The starting design is a 92-residue minibinder that lays three helices against a surface made mostly of loops. Its target is a DUF1883 domain-containing protein from a Calditrichota bacterium.

Starting binder: NKLLKKFDFEFDPNMSAEELYEKFMEAIDKLEDFWEEISKEKGYTYDEQVELFYPKNFELRERLLKAIRNNDEKEMEKTKKEFDELIKKVQQ

Target, possibly one domain of the full protein: MKYLHYHFNLKSNNVVQVDLKSPAYIRLLNEEHYRAYREGKQYRFFGGLAESSPANIKPPHKGEWHLCIDLSGRDGELGATVHIIQEVASTRKQSKSKKRK

Co-folded model of the target and the binder:
């Protein structure tokens, strides 16, 4: 089975952003389950079918992750651009004067 | 460290969202490092780690982040206490 593969060390505040050419399965796997995935054995992953782009996925915890992108027998073109972005406090409306009350 | 007794998130009403987020991420890093050590020490499989910790930890992280963004001190305290309960539970 054809697949795209990326290997990341992800921090707790990282988000994996994927731009897809066609709908595809996006899978985050630990080392053990990535080996199972490659070998065609039973495996566990986080993620699923992404029907639109961009697709954002957060790892359940920090550490080493394998991102695998495959069509799982679906029609389409296997192609992706992957960015690691950071979650931020990002609340413009949180700014307020620090008055004592 | 050996033992984490509480979620190490200290805050006050005068902190900015950015300061609160930094404290939150420091606390999360400590908790996740502690969990990794505990899991190795107890010999937990990854499936057990998922059952015992990761979904609840992720839920609480998202709740606390929302509370920080809303400057909701009451929810910050409540979520901190629920983190404390998780820390205690996973050591039993």
């Amino acid at each position: 089975m054809k697949y795209l593969h990326y290997h990341f060390n992800l921090k707790s505040n990282n988000v994996v952003q994927v731009d897809l050419k066609s709908p595809a399965y996006i899978r985050l796997l630990n080392e053990e389950h990535y080996r199972a995935y490659r070998e065609g054995k039973q495996y566990r992953f986080f993620g699923g079918l992404a029907e639109s782009s961009p697709a954002n996925i957060k790892p359940p915890h920090k550490g080493e992750w394998h991102l695998c992108i495959d069509l799982s027998g679906r029609d389409g073109e296997l192609g992706a651009t992957v960015h690691i972005i950071q979650e931020v406090a990002s609340t413009r409306k949180q700014s307020k004067s620090k008055k004592r009350k | 460290n050996k033992l984490l007794k509480k979620f190490d998130f200290e805050f006050d009403p005068n902190m900015s969202a950015e300061e609160l987020y930094e404290k939150f991420m420091e606390a999360i890093d400590k908790l996740e490092d502690f969990w990794e050590e505990i899991s190795k020490e107890k010999g937990y499989t990854y499936d057990e780690q998922v059952e015992l910790f990761y979904p609840k930890n992720f839920e609480l992280r998202e709740r606390l982040l929302k509370a920080i963004r809303n400057n909701d001190e009451k929810e910050m305290e409540k979520t901190k206490k629920e983190f404390d309960e998780l820390i205690k539970k996973v050591q039993q």

On the binder's first helix, Asp29 and Asp33 form salt bridges with target Lys62, Glu32 hydrogen-bonds to target Ser12, and Met25 rests against target Ser12 and Asn13. The second helix sets Tyr46, Asp47 and Val50 against the target's His61, Arg44 and Phe46. The third runs past target His61 and Lys58 to the stretch from Glu87 to Thr91, which binder Tyr21 also reaches. All structures and binding effects here are computed, not measured.

## Mutant 1

What happens when the binder has arginine in place of Met25, alanine in place of Glu32, serine in place of Asp33 and methionine in place of Leu65?

The predicted effect is strongly negative. No reliable complex emerges, so only the old contacts offer clues. Alanine cannot keep the side-chain hydrogen bond to target Ser12, and serine lacks the charge to pair with target Lys62. Either loss could matter. The starting design remains the parent sequence, the best so far and the basis for the next mutant.

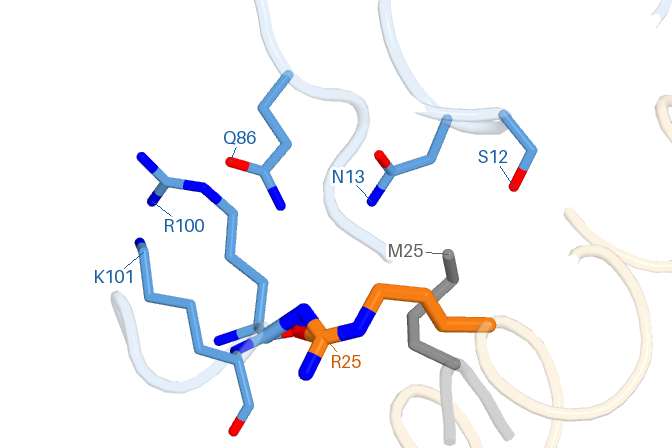
Arginine (orange) in place of binder Met25 (gray), with target residues including Ser12 and Asn13 in blue. The close-ups each come from a single predicted structure, whose polar contacts are dashed; the text follows the consensus of the predictions, so the two can differ.

## Mutant 2

How does the binder fare with leucine in place of both Val50 and Pro55, and lysine in place of Asn57?

Here the predicted effect is strongly positive, and all three mutations enter the parent sequence. Leu50 keeps valine's contact with target Phe46, and Leu55 grazes the same ring. Lys57 hydrogen-bonds to the backbone of target Pro60, where asparagine had no lasting partner. Binder Asp29 and Glu32 also settle against target Lys62, although binder Tyr46 leaves target Phe46. Lysine's reach, the larger hydrophobic side chains and the removal of a helix proline may each help, but their shares cannot be separated.

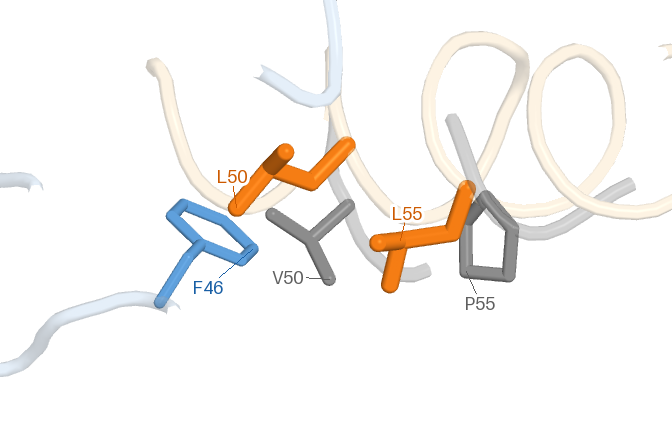
Leucines in place of binder Val50 and Pro55, with target Phe46.

## Mutant 3

What comes of methionine in place of binder Asp29 and serine in place of Asp33?

The pair has a large negative predicted effect, and the binder's position becomes uncertain. Both aspartates formed salt bridges with target Lys62. Their replacements are neutral, which suggests that this lysine needs negative charge facing it.

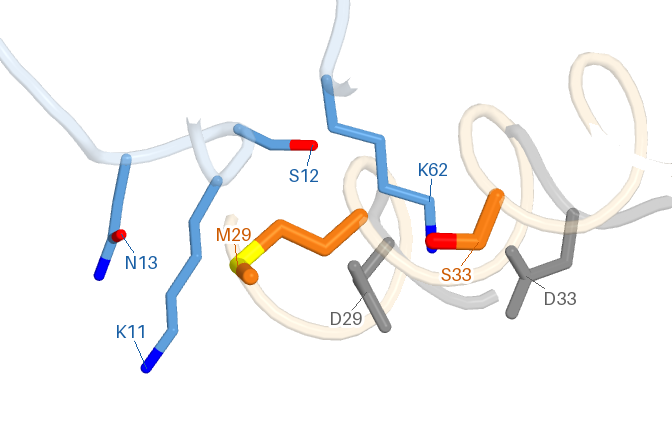
Methionine and serine in place of binder Asp29 and Asp33, overlaid on the parent pose with target Ser12 and Lys62.

## Mutant 4

Suppose the binder takes tryptophan in place of Asp33, leucine in place of Tyr46, isoleucine in place of Leu55 and serine in place of Arg69. What follows?

A strongly negative effect is predicted, with no dependable bound structure. In the parent sequence, Asp33 pairs with target Lys62, Tyr46 hydrogen-bonds to target His61, and Arg69 engages target Glu87 and the backbone of Val88 and Ala89. The mutations probably remove polar anchors from every helix at once.

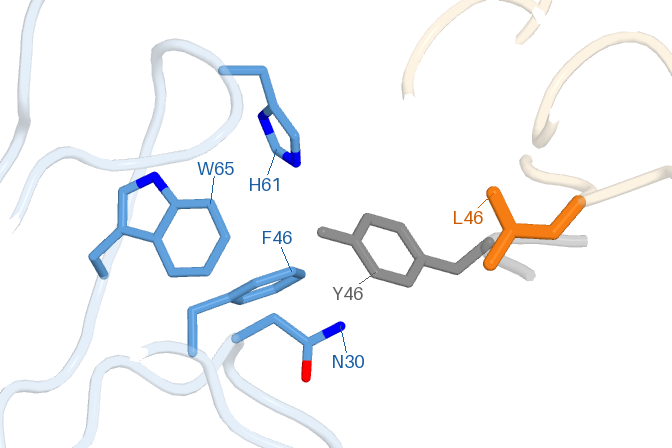
Leucine in place of binder Tyr46, overlaid on the parent pose with target Phe46, His61 and Trp65.

## Mutant 5

What about valine in place of binder Ile28, isoleucine in place of Glu32, proline in place of Leu50 and glutamine in place of Arg69?

The predicted effect is negative by a wide margin, and the binder cannot be placed with confidence. Isoleucine cannot reproduce glutamate's hydrogen bonds to target Ser12 and the Lys62 backbone. Proline may distort the second helix where it meets target Phe46, and glutamine gives up the charge that paired with target Glu87.

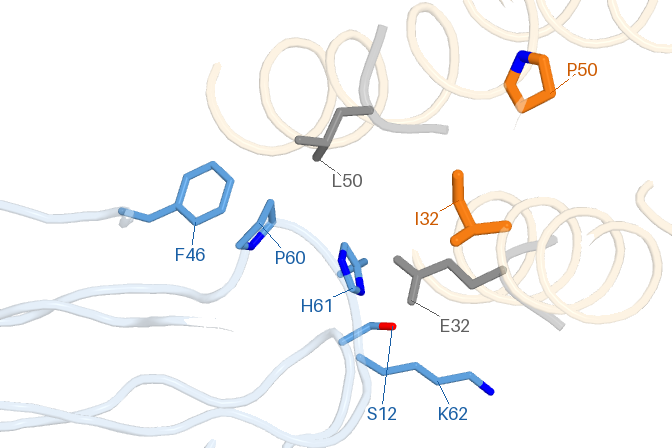
Isoleucine and proline in place of binder Glu32 and Leu50, overlaid on the parent pose with target Ser12, Phe46 and Lys62.

## Mutant 6

How does the binder respond to glutamate in place of Lys57 and glutamine in place of Glu62?

Their predicted effect is sharply negative, leaving no trustworthy arrangement to inspect. Lysine donated a hydrogen bond to the backbone of target Pro60, which a carboxylate cannot do. Glutamine, being neutral, forfeits the salt bridge to target Lys58. Both losses plausibly contribute.

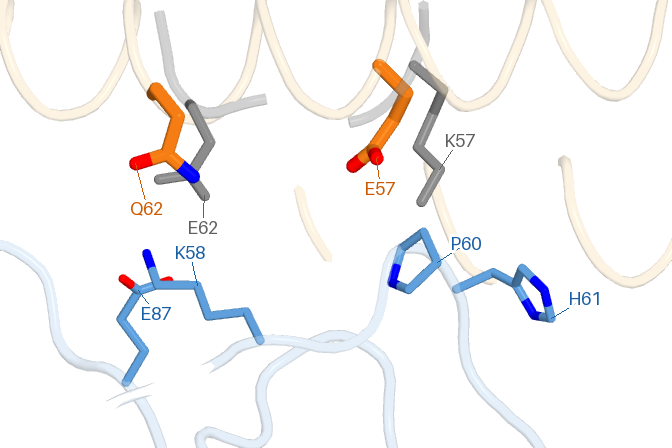
Glutamate and glutamine in place of binder Lys57 and Glu62, overlaid on the parent pose with target Lys58 and Pro60.

## Mutant 7

What if the binder carries glutamate in place of both Ala17 and Asp29, alanine in place of Glu51 and phenylalanine in place of Lys57?

The effect is predicted to be strongly negative, and the docking is unresolved. Ala17 only brushed target Ala89 and Glu51 had no regular partner, so suspicion falls on the other two. Phenylalanine's side chain cannot hydrogen-bond to target Pro60, and a longer acid at position 29 may fit target Lys62 poorly.

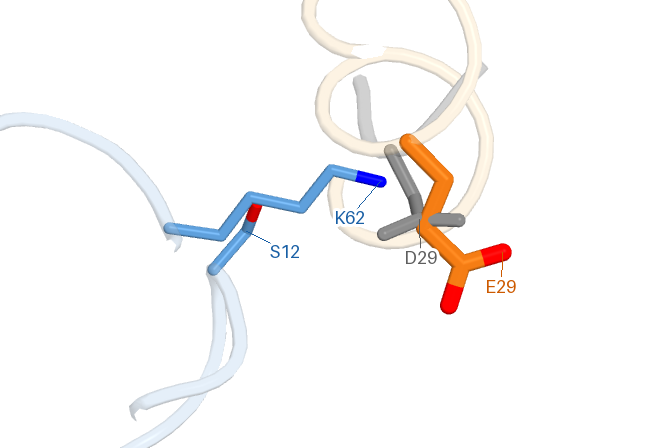
Glutamate in place of binder Asp29, overlaid on the parent pose with target Ser12 and Lys62.

## Mutant 8

What results from tyrosine in place of both binder Asp29 and Leu50, with asparagine in place of Tyr54?

This combination has a large negative predicted effect and yields no convincing complex. It removes a charge facing target Lys62 and the ring that lay against target His61. Tyrosine may also be too bulky for leucine's place beside target Phe46.

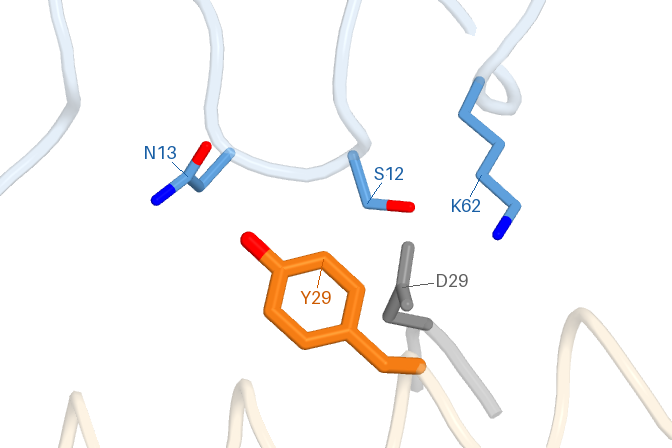
Tyrosine in place of binder Asp29, overlaid on the parent pose with target Ser12, Asn13 and Lys62.

## Mutant 9

How does tyrosine in place of binder Asp29 work alongside aspartate in place of Glu32?

The predicted effect is strongly negative. Tyr29 leans on target Ser12 and hydrogen-bonds to target Asn13, while Asp32 keeps the bond to Ser12. Neither holds target Lys62 any longer. The new contacts apparently cannot repay that loss, and aspartate may be too short to do all that glutamate did at position 32.

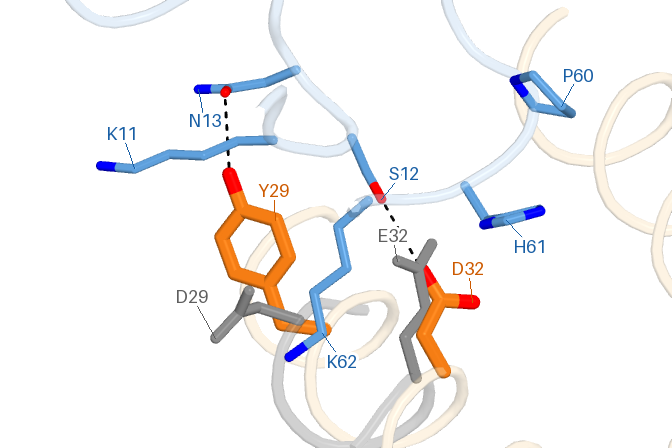
Tyrosine and aspartate in place of binder Asp29 and Glu32, with target Ser12, Asn13 and Lys62.

## Mutant 10

What do lysine in place of binder Ala17 and aspartate in place of Phe58 bring?

They bring a positive predicted effect, and both join the parent sequence. Lys17 only skims target Ala89, as alanine did. Phe58 covered target Lys58, Pro59 and Pro60, whereas Asp58 touches just Pro60. Binder Arg61 trades its bond to the target's Ser12 backbone for contact with target Lys58. An acid may suit the nearby positive charge, but Asp58 forms no salt bridge with the target, and the contacts do not clearly explain the gain.

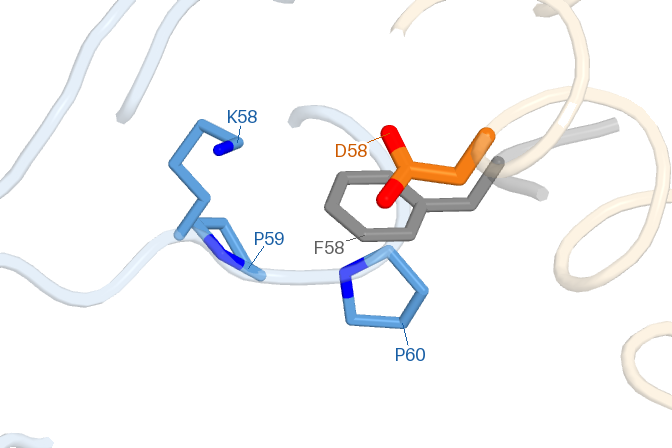
Aspartate in place of binder Phe58, with target Lys58, Pro59 and Pro60.

## Mutant 11

Where do phenylalanine in place of Tyr21 and leucine in place of Lys57 leave the binder?

The predicted effect is heavily negative, with no well-defined binding position. Each mutation keeps hydrophobic bulk but removes a hydrogen-bond donor, the first to target Glu87 and the second to the backbone of target Pro60. At least one of those polar groups seems important in this parent sequence.

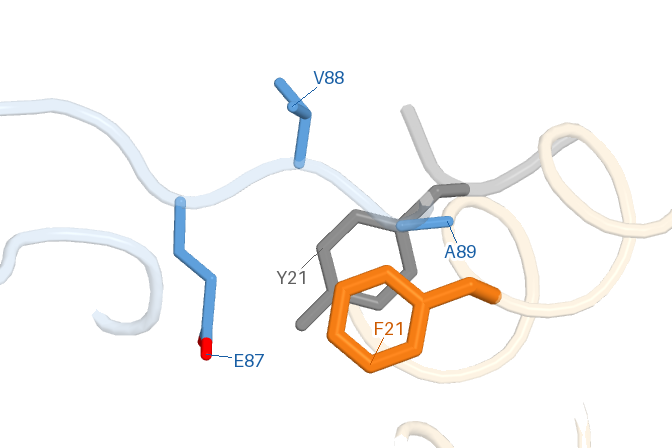
Phenylalanine in place of binder Tyr21, with target Glu87, Val88 and Ala89.

## Mutant 12

Consider glutamate in place of binder Met25, leucine in place of Tyr46, glutamine in place of Asp47 and tyrosine in place of Leu50. What is their joint effect?

It is predicted to be strongly negative, and how the chains meet is unclear. The second helix loses the side chains that hydrogen-bonded to target His61, paired with target Arg44 and fitted against target Phe46. A charge also replaces the methionine lying on target Ser12 and Asn13. Any of these could be responsible.

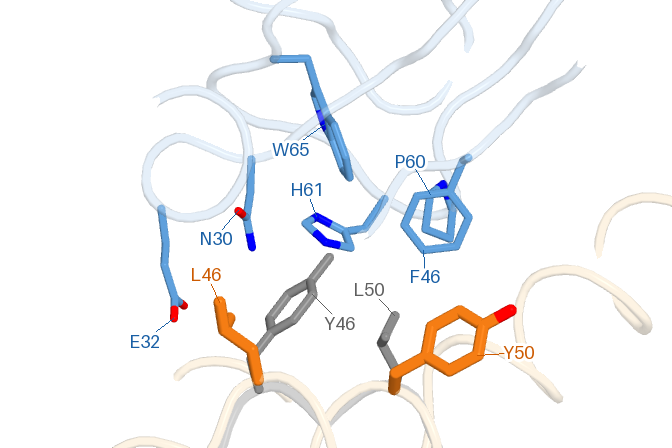
Leucine and tyrosine in place of binder Tyr46 and Leu50, overlaid on the parent pose with target Phe46 and His61.

## Mutant 13

What changes with aspartate in place of binder Glu18 and glutamate in place of Asp29?

The predicted effect is negative. Asp18 gains hydrogen bonds to the backbone of target Ala89 and Ser90, which glutamate scarcely contacted. Glu29 bonds to the target's Ser12 backbone and still touches target Lys62, but loses its salt bridge and backbone hydrogen bond with that lysine. Position 29 therefore seems to depend on length as well as charge.

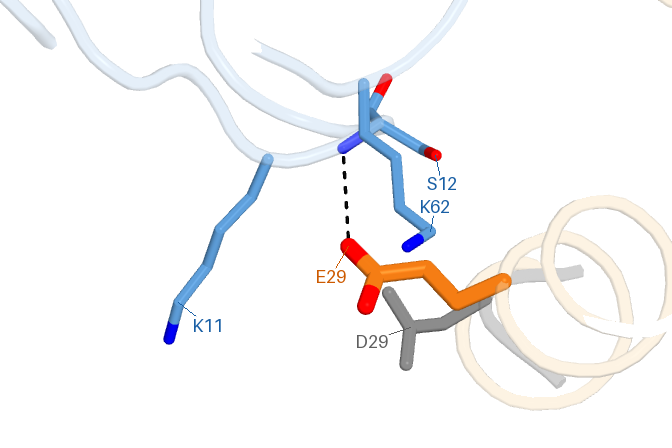
Glutamate in place of binder Asp29, with target Lys11, Ser12 and Lys62.

## Mutant 14

How do proline in place of binder Asp29 and phenylalanine in place of Tyr54 turn out?

Together they have a strongly negative predicted effect. Phe54 preserves the contact with target His61, whereas Pro29 lets go of target Lys62 and hardly reaches Ser12. Binder Glu32 also loses its bond to the target's Lys62 backbone. Proline is the likelier cause, since it removes the charge and can bend a helix.

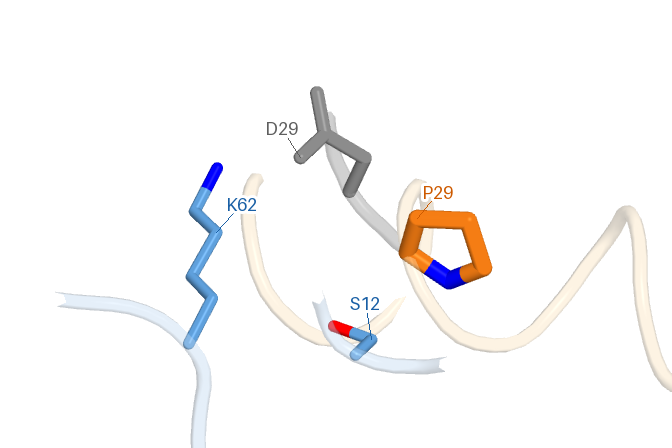
Proline in place of binder Asp29, with target Ser12 and Lys62.

## Mutant 15

What happens when glutamate in place of binder Asp29 comes with serine in place of Glu32?

A large negative effect is predicted. Glu29 makes only glancing contact with target Lys62, and Ser32 keeps none of glutamate's contacts with target Ser12, His61 and Lys62. Farther along, binder Tyr21 releases target Glu87 and Val88, suggesting that these acids help seat the whole first helix.

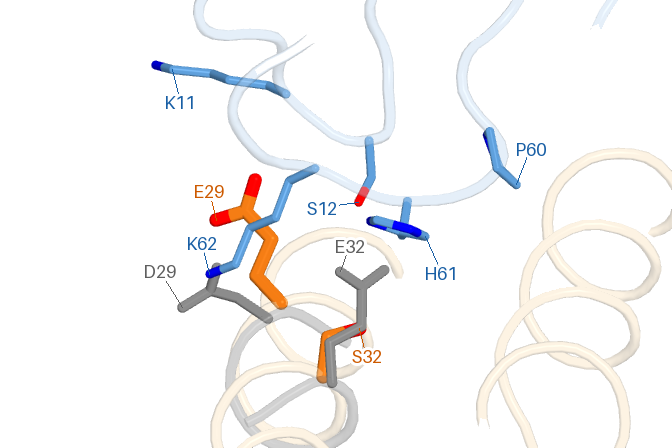
Glutamate and serine in place of binder Asp29 and Glu32, with target Ser12, His61 and Lys62.

## Mutant 16

How does the binder do with valine in place of Tyr21, lysine in place of Glu26 and aspartate in place of Glu51?

The predicted effect is strongly negative. Val21 rests on target Ala89, without tyrosine's hydrogen bond to target Glu87 or its contact with Val88, and binder Met25 slips off target Ser12. Lys26 finds no stable partner, while Asp51 gains a salt bridge to target Arg44. These mixed changes do not single out a cause.

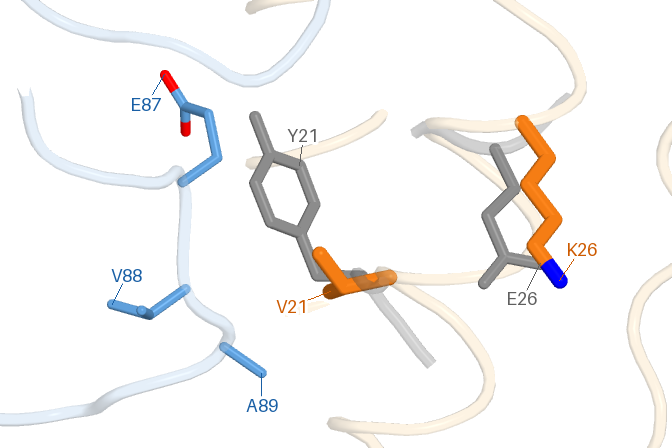
Valine and lysine in place of binder Tyr21 and Glu26, with target Glu87, Val88 and Ala89.

## Mutant 17

What follows from glutamine in place of binder Tyr46 and isoleucine in place of Leu65?

The predicted effect is large and negative. Gln46 contacts target Asn30 instead of His61, and Ile65 loses leucine's hold on target Glu87 and Ala89. Binder Asp47 gains a hydrogen bond to target His33 but approaches the like charge of the target's own Glu32. Tyrosine's ring and leucine's shape may both help keep the helices aligned on the target.

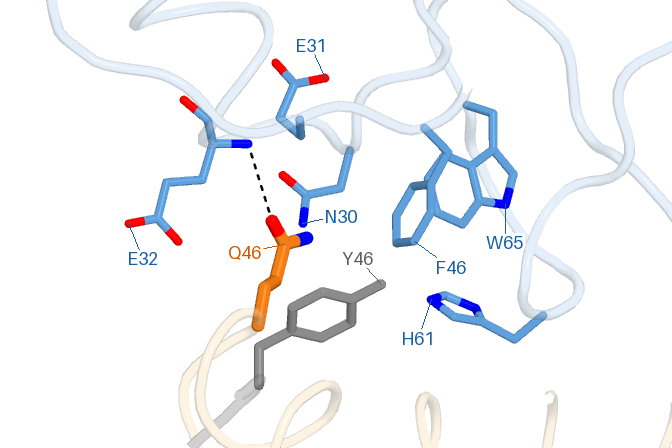
Glutamine in place of binder Tyr46, with target Asn30, Glu32 and His61.

## Mutant 18

What about aspartate in place of binder Met15, valine in place of Tyr21, phenylalanine in place of Asp58 and glutamate in place of Lys66?

The predicted effect is positive, and all four pass into the parent sequence. Val21 trades target Glu87 and Val88 for Ala89, while binder Met25 shifts from target Ser12 to Glu87. The restored Phe58 lies against target Lys58 as well as Pro60, and binder Arg61 regains its bond to the target's Ser12 backbone. Asp15 and Glu66 make no persistent contact, though their charge may suit this lysine-rich target.

Valine at 21 also appeared in a much poorer mutant, and position 58 has now changed in both directions within improved ones. Neither can take the credit alone.

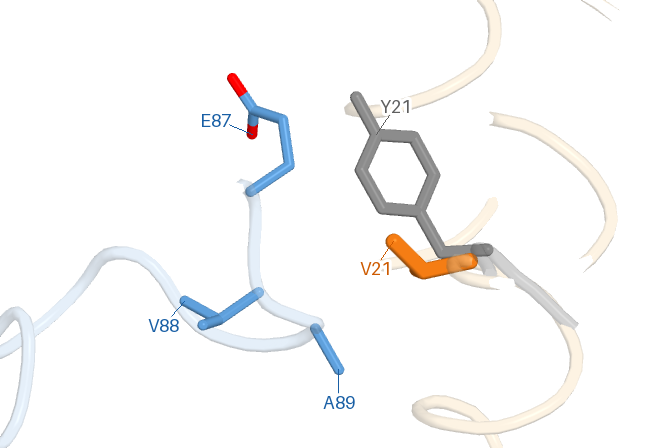
Valine in place of binder Tyr21, with target Glu87, Val88 and Ala89.

## Mutant 19

What if the binder has leucine in place of Val21, glutamine in place of Ile28, phenylalanine in place of Leu55 and arginine in place of Glu62?

A strongly negative effect is predicted, without a credible bound arrangement. Arginine reverses the charge that paired with target Lys58, so repulsion is a plausible cause. The larger side chains at 21 and 55 could also crowd target Ala89 and Phe46.

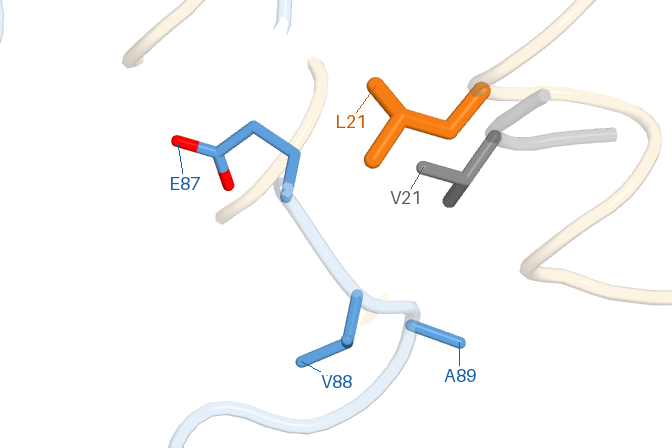
Leucine in place of binder Val21, overlaid on the parent pose with target Glu87, Val88 and Ala89.

## What the target favors

The best design is mutant 18, predicted to bind far better than the start. It differs from the starting binder by Asp15, Lys17, Val21, Leu50, Leu55, Lys57 and Glu66.

Final sequence: NKLLKKFDFEFDPNDSKEELVEKFMEAIDKLEDFWEEISKEKGYTYDEQLELFYLKKFELRERLLEAIRNNDEKEMEKTKKEFDELIKKVQQ

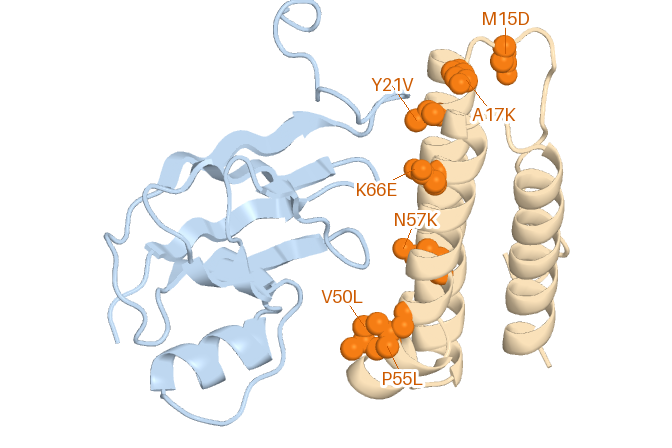
The final complex, with the target pale blue, the binder pale orange and side chains that differ from the start as orange spheres.

Every mutant combines mutations, so preferences at single positions are inferences. Most consistently, the predictions favor an acidic cluster of binder Asp29, Glu32 and Asp33 around target Lys62 and Ser12, with side-chain length apparently mattering at 29 and 32. They also favor binder Tyr46 and an aromatic ring at 54 against target His61, leucines at 50 and 55 by target Phe46, and a lysine at 57 to reach the backbone of target Pro60.

Around these, the favored design matches charges: binder Asp47 with target Arg44, binder Glu62 with target Lys58, and binder Arg61 and Arg69 with target Glu87, where binder Met25 and Leu65 add packing. The preferred residues at binder positions 21 and 58 seem to depend on the rest of the sequence. The predictions argue against neutralizing or resizing the acids facing target Lys62, removing the hydrogen-bonding side chains of binder Tyr46 or Lys57, reversing a paired charge, and putting proline into the contacting helices.